# Mutating a nanobody against an archaeal CRM domain

An aspartate projects from a helix of an archaeal CRM domain-containing protein, offering a negative charge amid polar and aliphatic neighbours. That surface was the target for a nanobody, mutated in rounds, each starting from the best design so far, called the working design. All structures and outcomes here are computational predictions, not measurements.

Target sequence: MMKAPLHIIKYAKNRDLLVSLRIGKEGVTDSLIKELDAQLRSKNIIKLKANKQILASSEQRNTVFLDLANSTNSSLIFQRGNVAVYWRPK

Starting nanobody: QVQLQESGGGLVQPGGSLRLSCAASGLVDSIYSIGWFRQAPGKEREFVAMIRWYGTITDYADSVKGRFTISRDNGKNTVYLQMDSLKPEDTAVYYCAAQVVVRVGGIQQPSEFSWGQGTQVTVSS

Predicted structure:
């Protein structure tokens, strides 16, 4: 796992970074991985949100968010509640 | 911290089918992946199939693609390996294996594998 520079981590927490991808009921799917990968090719920082009530526990959320990082060869650099931010340098 | 119990092994003729089950208990909310490895006598343990716990992602060894199917029971902590078109070279002890999410140095990552005790599958005339 590559460590993100401090300015990237600060941007990941910035309210101006908009959610551009959401996780549905099916969890980690091939189509979700492909969409996240495509967005990361276009921008190297992507904010994602799980829809309410889909992942009931923090453990389930942690597992899904980690799976997406591994599946796209990206770094999970911020997580809070149902929100995760991914970074992949170009 | 996850316990795994396999079942469903046995003796079957070439071309036959078996379904293995793996029941998980303990830290089941933290499961990252569950799957199967196998080990024939005198050989190294090899990957067979894996399912990502919260989603639809599966992975298979090339040697079993098209013949084996991994699935999970909806609402249960049980994973199945449906083995069709069995061959003598599929003879092995089959181990259920799981990874859970752990925190190491403040970083979340998949754990090393936890292993079941294994179930024997024998494919013979």
């Amino acid at each position: 796992m590559m460590k993100a520079p401090l300015h990237i981590i600060k941007y990941a927490k910035n309210r101006d970074l908009l959610v551009s991808l959401r996780i549905g009921k099916e969890g980690v799917t091939d189509s979700l991985i492909k969409e996240l990968d495509a967005q990361l090719r276009s921008k190297n920082i992507i904010k994602l949100k799980a829809n309410k009530q889909i992942l009931a526990s923090s453990e389930q959320r942690n597992t899904v968010f980690l799976d997406l990082a591994n599946s796209t060869n990206s770094s999970l650099i911020f997580q809070r509640g149902n929100v995760a931010v991914y970074w992949r340098p170009k | 911290q996850v316990q795994l119990q396999e079942s469903g092994g046995g003796l079957v003729q070439p071309g036959g089918s078996l379904r293995l089950s793996c029941a998980a208990s303990g830290l089941v909310d933290s499961i990252y992946s569950i799957g199967w490895f196998r080990q024939a006598p005198g050989k190294e343990r090899e990957f067979v199939a894996m399912i990502r716990w919260y989603g639809t992602i599966t992975d298979y060894a090339d040697s079993v693609k098209g013949r084996f199917t991994i699935s999970r029971d909806n609402g249960k902590n049980t994973v199945y390996l449906q083995m069709d078109s069995l061959k003598p070279e599929d003879t092995a002890v089959y181990y259920c294996a799981a990874q859970v999410v752990v925190r190491v140095g403040g970083i979340q990552q998949p754990s090393e594998f936890s292993w079941g005790q294994g179930t024997q599958v024998t494919v013979s005339s």

Numbering runs sequentially along each chain, not by an antibody scheme. Initially, the binder's CDR1 and CDR3 loops lay against the target helix spanning Glu59 to Ser71, while CDR2 touched both that helix and the segment around target Val28.

## Round 1: Tyr54→Phe/Ile107→Leu

In CDR2, Tyr54 packed against target Gln60, Thr63 and Val64, and its backbone hydrogen-bonded to that of target Val28. Ile107 in CDR3 had no steady contact. Predicted binding was reduced, and no reliable pose emerged. The tyrosine hydroxyl may have suited its partly polar surroundings, but neither mutation was tested alone.

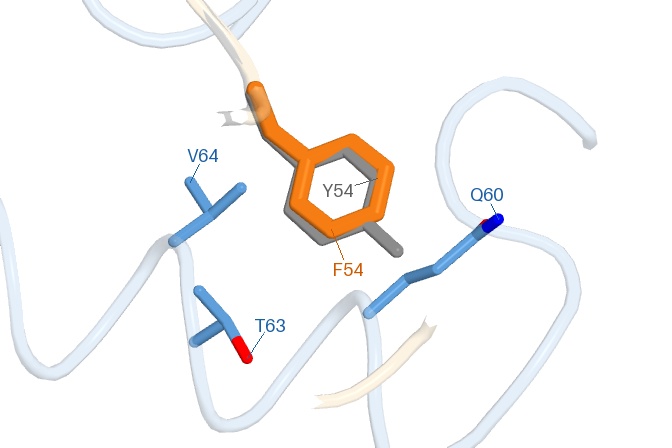
Tyr54→Phe beside target Gln60, Thr63 and Val64, with the old side chain gray, the new one orange and target residues blue. Dashes in these pictures mark polar contacts in a single prediction; the text follows the consensus of the predictions, so the two can differ.

## Round 2: Gly55→Gln

Gly55 in CDR2 only grazed target Glu26, Gly27 and Val28. Glutamine brought a large predicted loss, leaving the binder without a convincing placement. The loop may need glycine's small size or its unusual backbone freedom.

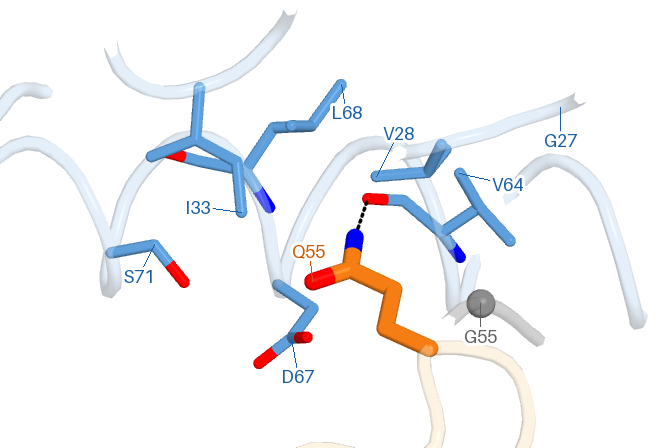
Gly55→Gln among target residues including Gly27, Val28, Val64 and Asp67.

## Round 3: Gln108→Leu

Gln108 in CDR3 rested against target Asn62. With leucine, predicted affinity increased. The new side chain kept that contact and also reached target Leu66, probably covering this hydrophobic residue better than a polar amide could. Leu108 entered the working design.

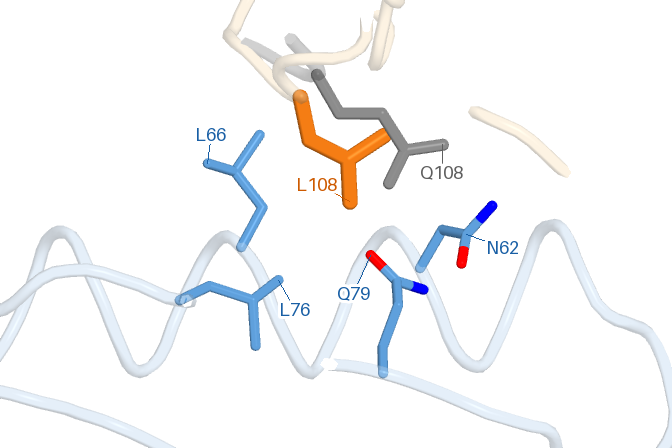
Gln108→Leu with target Asn62, Leu66, Leu76 and Gln79.

## Round 4: Thr56→Ser

Thr56 in CDR2 shared a backbone hydrogen bond with target Val28 and leaned on target Thr29. The variant came out far behind in the prediction. Ser56 held no steady contact, and binder Tyr54 and Ile57 also lost their contacts with target Val28, although binder Arg103 gained a hydrogen bond to target Gln79. Threonine's extra methyl group may have helped hold the loop in shape.

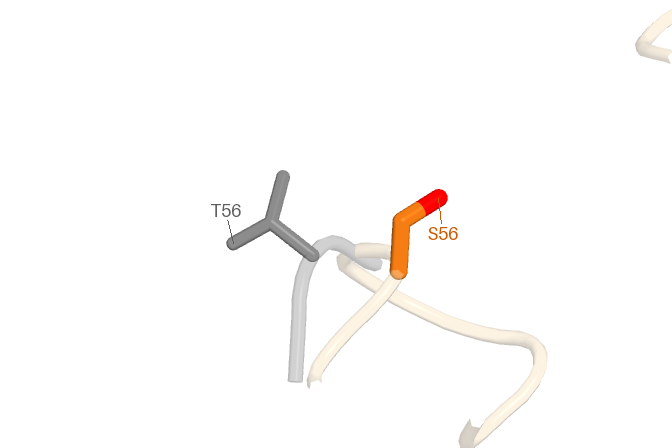
Thr56→Ser, with the old binder laid onto the new pose and no target residue close enough to draw.

## Round 5: Arg52→Gln/Pro110→Val

Arg52 in CDR2 formed a salt bridge with target Asp67 and a hydrogen bond to target Ser71, while Pro110 in CDR3 sat against target Leu66. Predicted affinity decreased sharply, and no pose could be trusted. Losing the charge pair is a plausible cause, though removing proline could also have loosened CDR3.

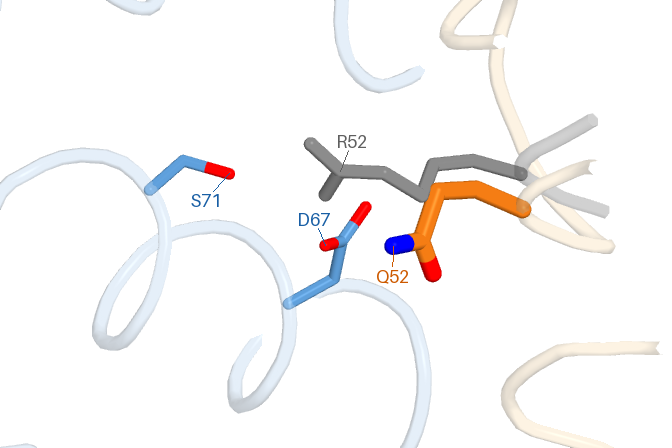
Arg52→Gln beside target Asp67 and Ser71.

## Round 6: Tyr32→Phe/Arg52→Ser/Gly55→Asn

Tyr32 in CDR1 lay across target Thr63, Leu66 and Asp67 and hydrogen-bonded to Asn70. Arg52 held its salt bridge, and Gly55 made only glancing contact. The result was a predicted loss.

Phe32 still packed on the helix but could not form the hydrogen bond, and Ser52 merely brushed target Asn70. Asn55 hydrogen-bonded to target Ser71 and the Asp67 backbone, while CDR2 lost its backbone bonds to target Val28. The new contacts apparently did not make up for those surrendered.

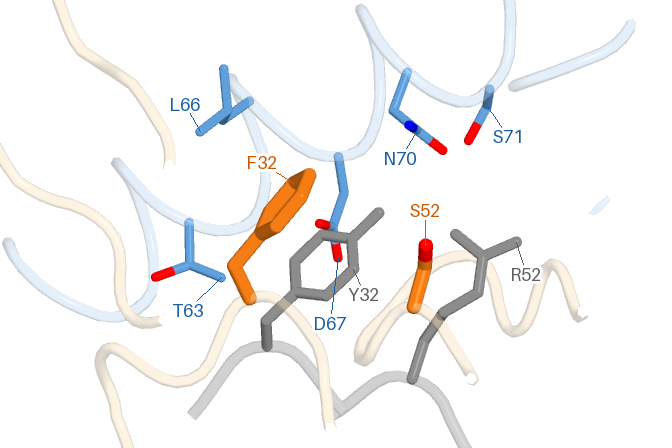
Tyr32→Phe and Arg52→Ser with target Thr63, Leu66, Asp67, Asn70 and Ser71.

## Round 7: Ile57→Ser/Ile107→Glu/Pro110→Ile

Ile57 in CDR2 packed against target Val28, Thr29, Asp30 and Ile33. Ile107 now touched target Met1, and Pro110 touched target Leu66. Predicted binding was improved, and all three mutations were kept.

Neither Ser57 nor Glu107 made steady contact, and Ile110 only skimmed target Leu66 and Asn70. Elsewhere, binder Asp29 gained a hydrogen bond to target Ser57, and the backbones of binder Asp29 and Ser30 bonded to target Thr63. Some contacts disappeared, including binder Tyr54's backbone bond to target Val28. The binder seems to have shifted in favor of CDR1, though no single mutation can be credited.

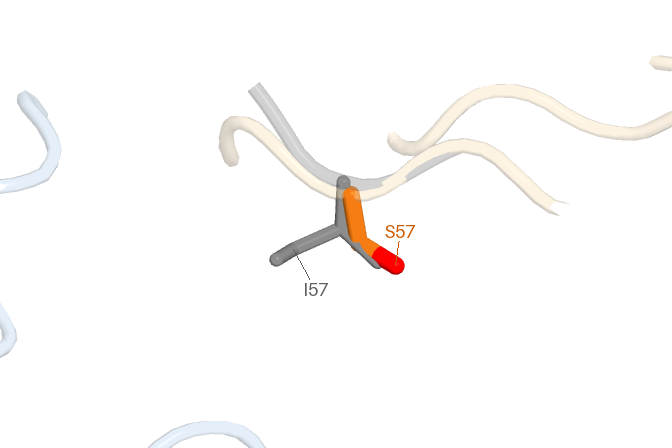
Ile57→Ser, with the old binder laid onto the new pose and no target residue near enough to show.

## Round 8: Tyr54→Gln/Arg103→Leu

Tyr54 still covered target Gln60, Thr63 and Val64, and Arg103 in CDR3 hydrogen-bonded to target Asn62. This pair came out behind in the prediction. Gln54 no longer packed on target Gln60, and Leu103 found no steady partner. Either the smaller packing surface or the missing hydrogen bond could be responsible.

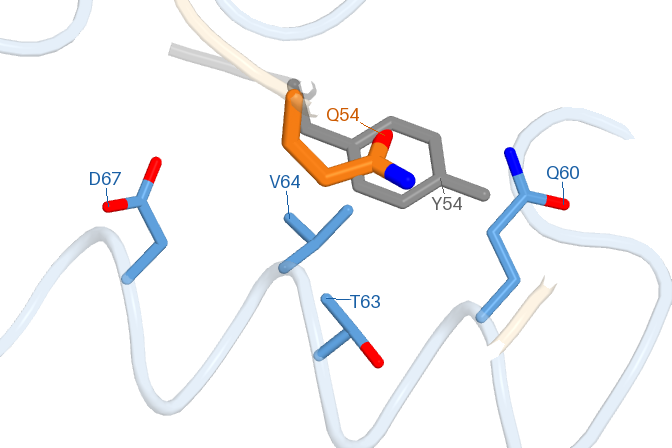
Tyr54→Gln with target Gln60, Thr63, Val64 and Asp67.

## Round 9: Asp29→Tyr/Ile31→Arg/Arg103→Glu

In CDR1, Asp29 hydrogen-bonded to target Ser57 and Thr63 and packed against Glu59 and Gln60, while Ile31 lightly touched target Thr63. Arg103 bonded to target Asn62. A large predicted loss followed, with no dependable pose. Bulkier CDR1 residues may have crowded the helix, and Glu103 added negative charge near an acidic surface, but these effects cannot be separated.

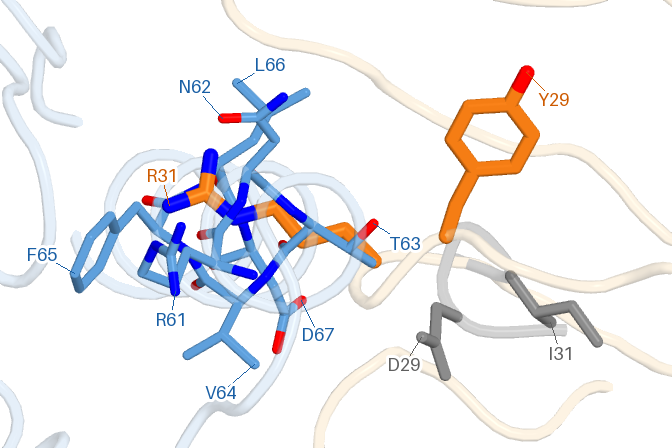
Asp29→Tyr and Ile31→Arg, with the variant laid onto the earlier design's pose beside target Arg61 through Asp67.

## Round 10: Arg52→Gln/Ile110→Thr

Arg52 engaged target Asp67 and Ser71, whereas Ile110 made only slight contact with target Leu66 and Asn70. Predicted binding was greatly reduced. Thr110 touched the same residues just as lightly, but neutral Gln52 only packed against target Asp67, and CDR1 lost its hydrogen bonds to target Ser57 and Thr63. The missing salt bridge is the likelier cause, although position 110 changed too.

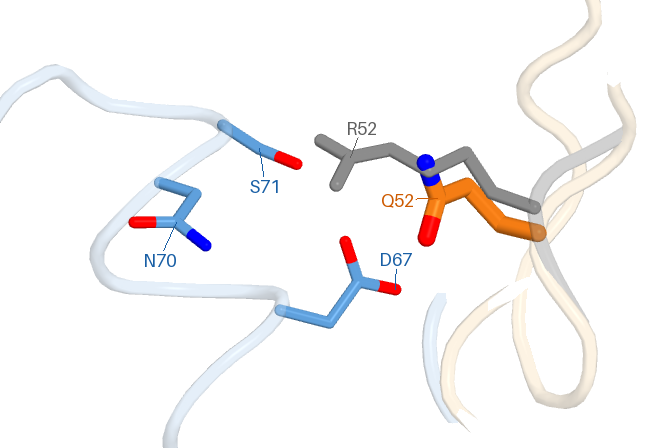
Arg52→Gln with target Asp67, Asn70 and Ser71.

## Round 11: Val28→Ile/Ser33→Asn

Neither Val28 nor Ser33, both in the binder's CDR1, touched the target steadily. Their replacement gave a predicted gain, and both mutations joined the working design. The new residues also stayed off the target, although binder Arg52 regained packing against target Asp67. The contacts explain little here; an effect on loop shape is possible.

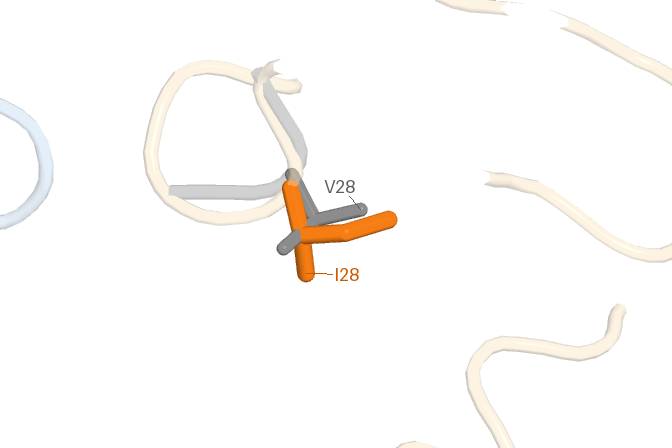
Binder Val28→Ile, with no target residue close enough to draw.

## Round 12: Arg52→Lys

Arg52 now packed against target Asp67 besides forming the salt bridge and bonding to target Ser71. With lysine, predicted binding was essentially unchanged. Lys52 kept only the salt bridge, suggesting that positive charge mattered more than arginine's additional contacts. The working design retained arginine.

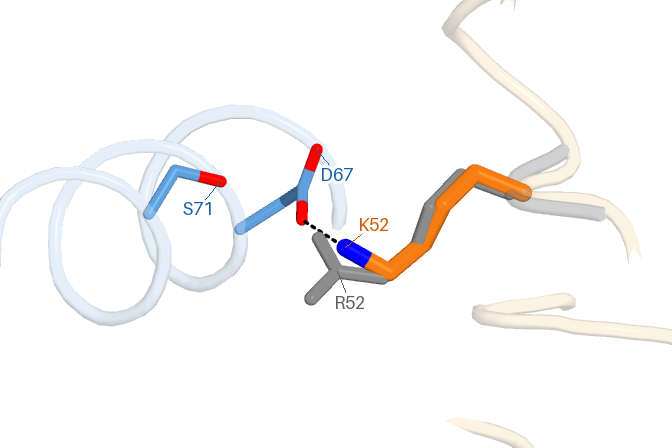
Arg52→Lys beside target Asp67 and Ser71.

## Round 13: Leu108→Lys

Leu108 lay against target Asn62 and Leu66. Lysine put the design far behind in the prediction, and no credible pose was found. A charged group is costly to bury against leucine, which would fit the order seen here: leucine ahead of neutral glutamine, and lysine poorly tolerated.

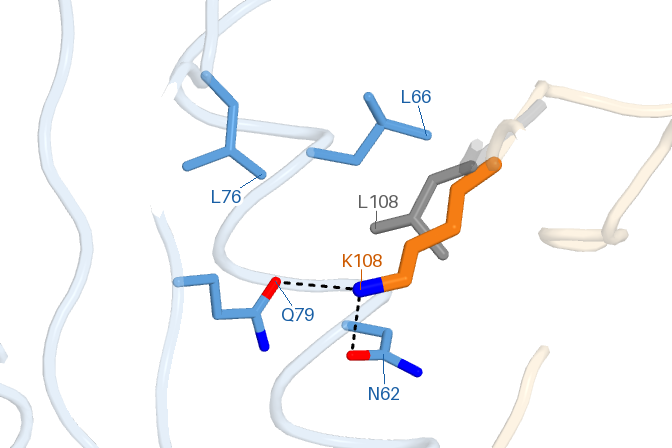
Leu108→Lys with target Asn62, Leu66, Leu76 and Gln79.

## Round 14: Ser57→Ile/Arg103→Thr

The binder's Ser57 had no steady contact, and Arg103 hydrogen-bonded to target Asn62. Predicted affinity decreased. Ile57 recovered its original packing, and CDR2 again bonded to the backbone of target Val28. However, Thr103 made no steady contact, binder Asp29 lost its bond to target Thr63, and binder Tyr32 lost its bond to target Asn70. Contacts around target Val28 may have come at the expense of more valuable ones on the helix.

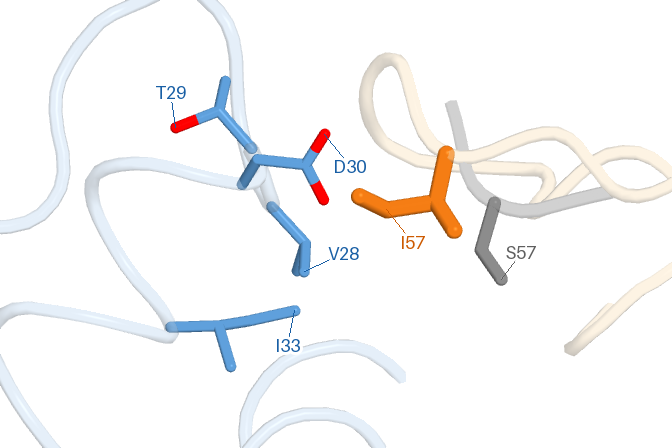
Binder Ser57→Ile with target Val28, Thr29, Asp30 and Ile33.

## Round 15: Ser30→Pro/Ile31→Phe/Ile110→Pro

All three original residues touched the target lightly: Ser30 at Glu59 and Thr63, Ile31 at Thr63, and Ile110 at Leu66 and Asn70. The predicted loss was large, and the pose became uncertain. Pro110 had been tolerated earlier, so suspicion falls on CDR1, where proline would remove a backbone hydrogen-bond donor and phenylalanine would add bulk.

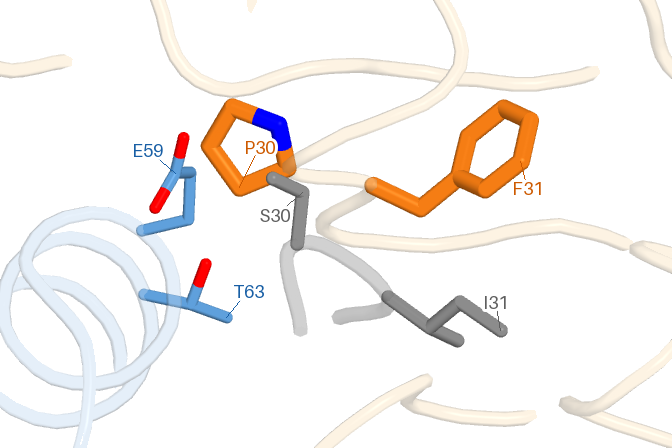
Ser30→Pro and Ile31→Phe beside target Glu59 and Thr63.

## Round 16: Asp29→Arg

Asp29 hydrogen-bonded to target Ser57 and Thr63 but sat close to the like charge of target Glu59. Reversing its charge reduced predicted binding severely. Arg29 only brushed target Ser57, Glu59, Gln60 and Thr63, and binder Arg52 lost its bond to target Ser71. A short hydrogen-bond acceptor apparently suited this spot well enough to outweigh any repulsion.

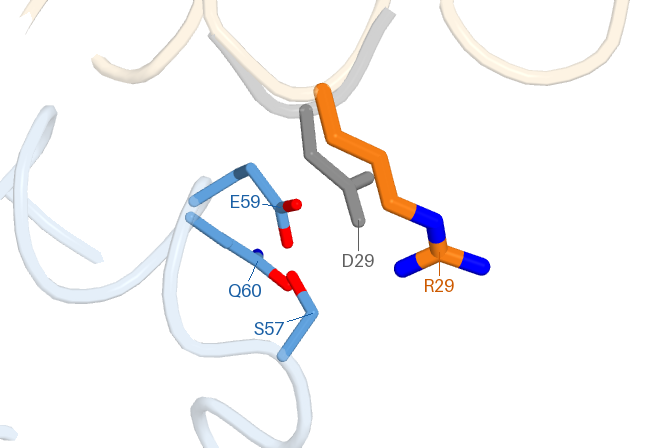
Asp29→Arg with target Ser57, Glu59 and Gln60.

## Round 17: Ser30→Ile/Tyr32→Asn/Arg52→His

Ser30 grazed target Glu59 and Thr63, Tyr32 packed on target Asp67 and bonded to Asn70, and Arg52 supplied the salt bridge. The combination came out far behind in the prediction.

Ile30 packed on target Glu59, Asn32 missed target Asn70, and mostly neutral His52 offered target Asp67 a hydrogen bond instead of a salt bridge. CDR2 paired with the backbone of target Val28 again, while binder Asp29 lost its hydrogen bonds. Several helix anchors weakened together, so the cause is probably shared.

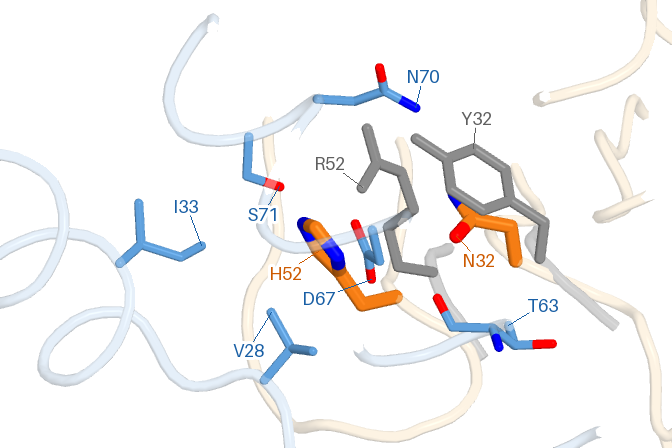
Arg52→His and Tyr32→Asn among target residues including Val28, Thr63, Asp67 and Asn70.

## What the target wants from a binder

The best design was the one reached in round 11, carrying Val28→Ile/Ser33→Asn/Ile57→Ser/Ile107→Glu/Gln108→Leu/Pro110→Ile. Its predicted binding was far better than the starting nanobody's, with moderate confidence in the modelled interface.

Final sequence: QVQLQESGGGLVQPGGSLRLSCAASGLIDSIYNIGWFRQAPGKEREFVAMIRWYGTSTDYADSVKGRFTISRDNGKNTVYLQMDSLKPEDTAVYYCAAQVVVRVGGELQISEFSWGQGTQVTVSS

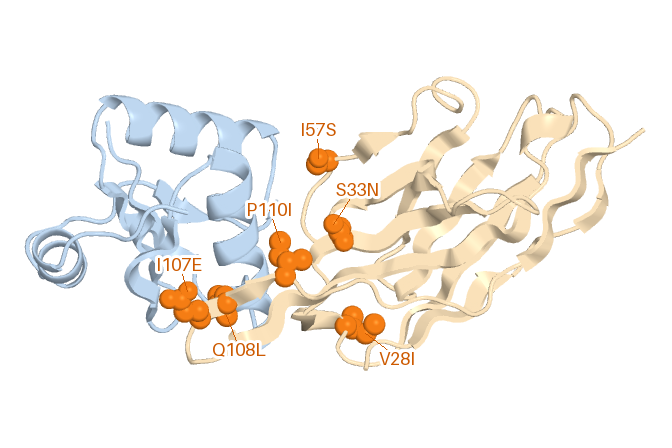
The final complex, with the target pale blue, the binder pale orange and side chains that differ from the start as orange spheres.

The predictions favor a binder that grips the helix from target Glu59 to Ser71. Single mutations support three preferences most directly: arginine or lysine at binder position 52 opposite target Asp67, hydrophobic leucine at 108 against target Asn62 and Leu66, and aspartate rather than arginine at 29 beside target Ser57.

The binder's Tyr32, Tyr54, Val101 and Arg103 complete the interface. The tyrosines provide broad packing, Tyr32 and Arg103 hydrogen-bond to target asparagines, and Val101 adds aliphatic contact with target Asn62, Thr63 and Leu66. Evidence for these is weaker, since Val101 was never mutated and the others changed only in combinations.

The predictions argue against neutral residues at 52, lysine at 108, glutamine at 55, serine at 56 and, more tentatively, bulky replacements at 29 to 31. They also discourage seeking contacts around target Val28 at the cost of hydrogen bonds to the helix.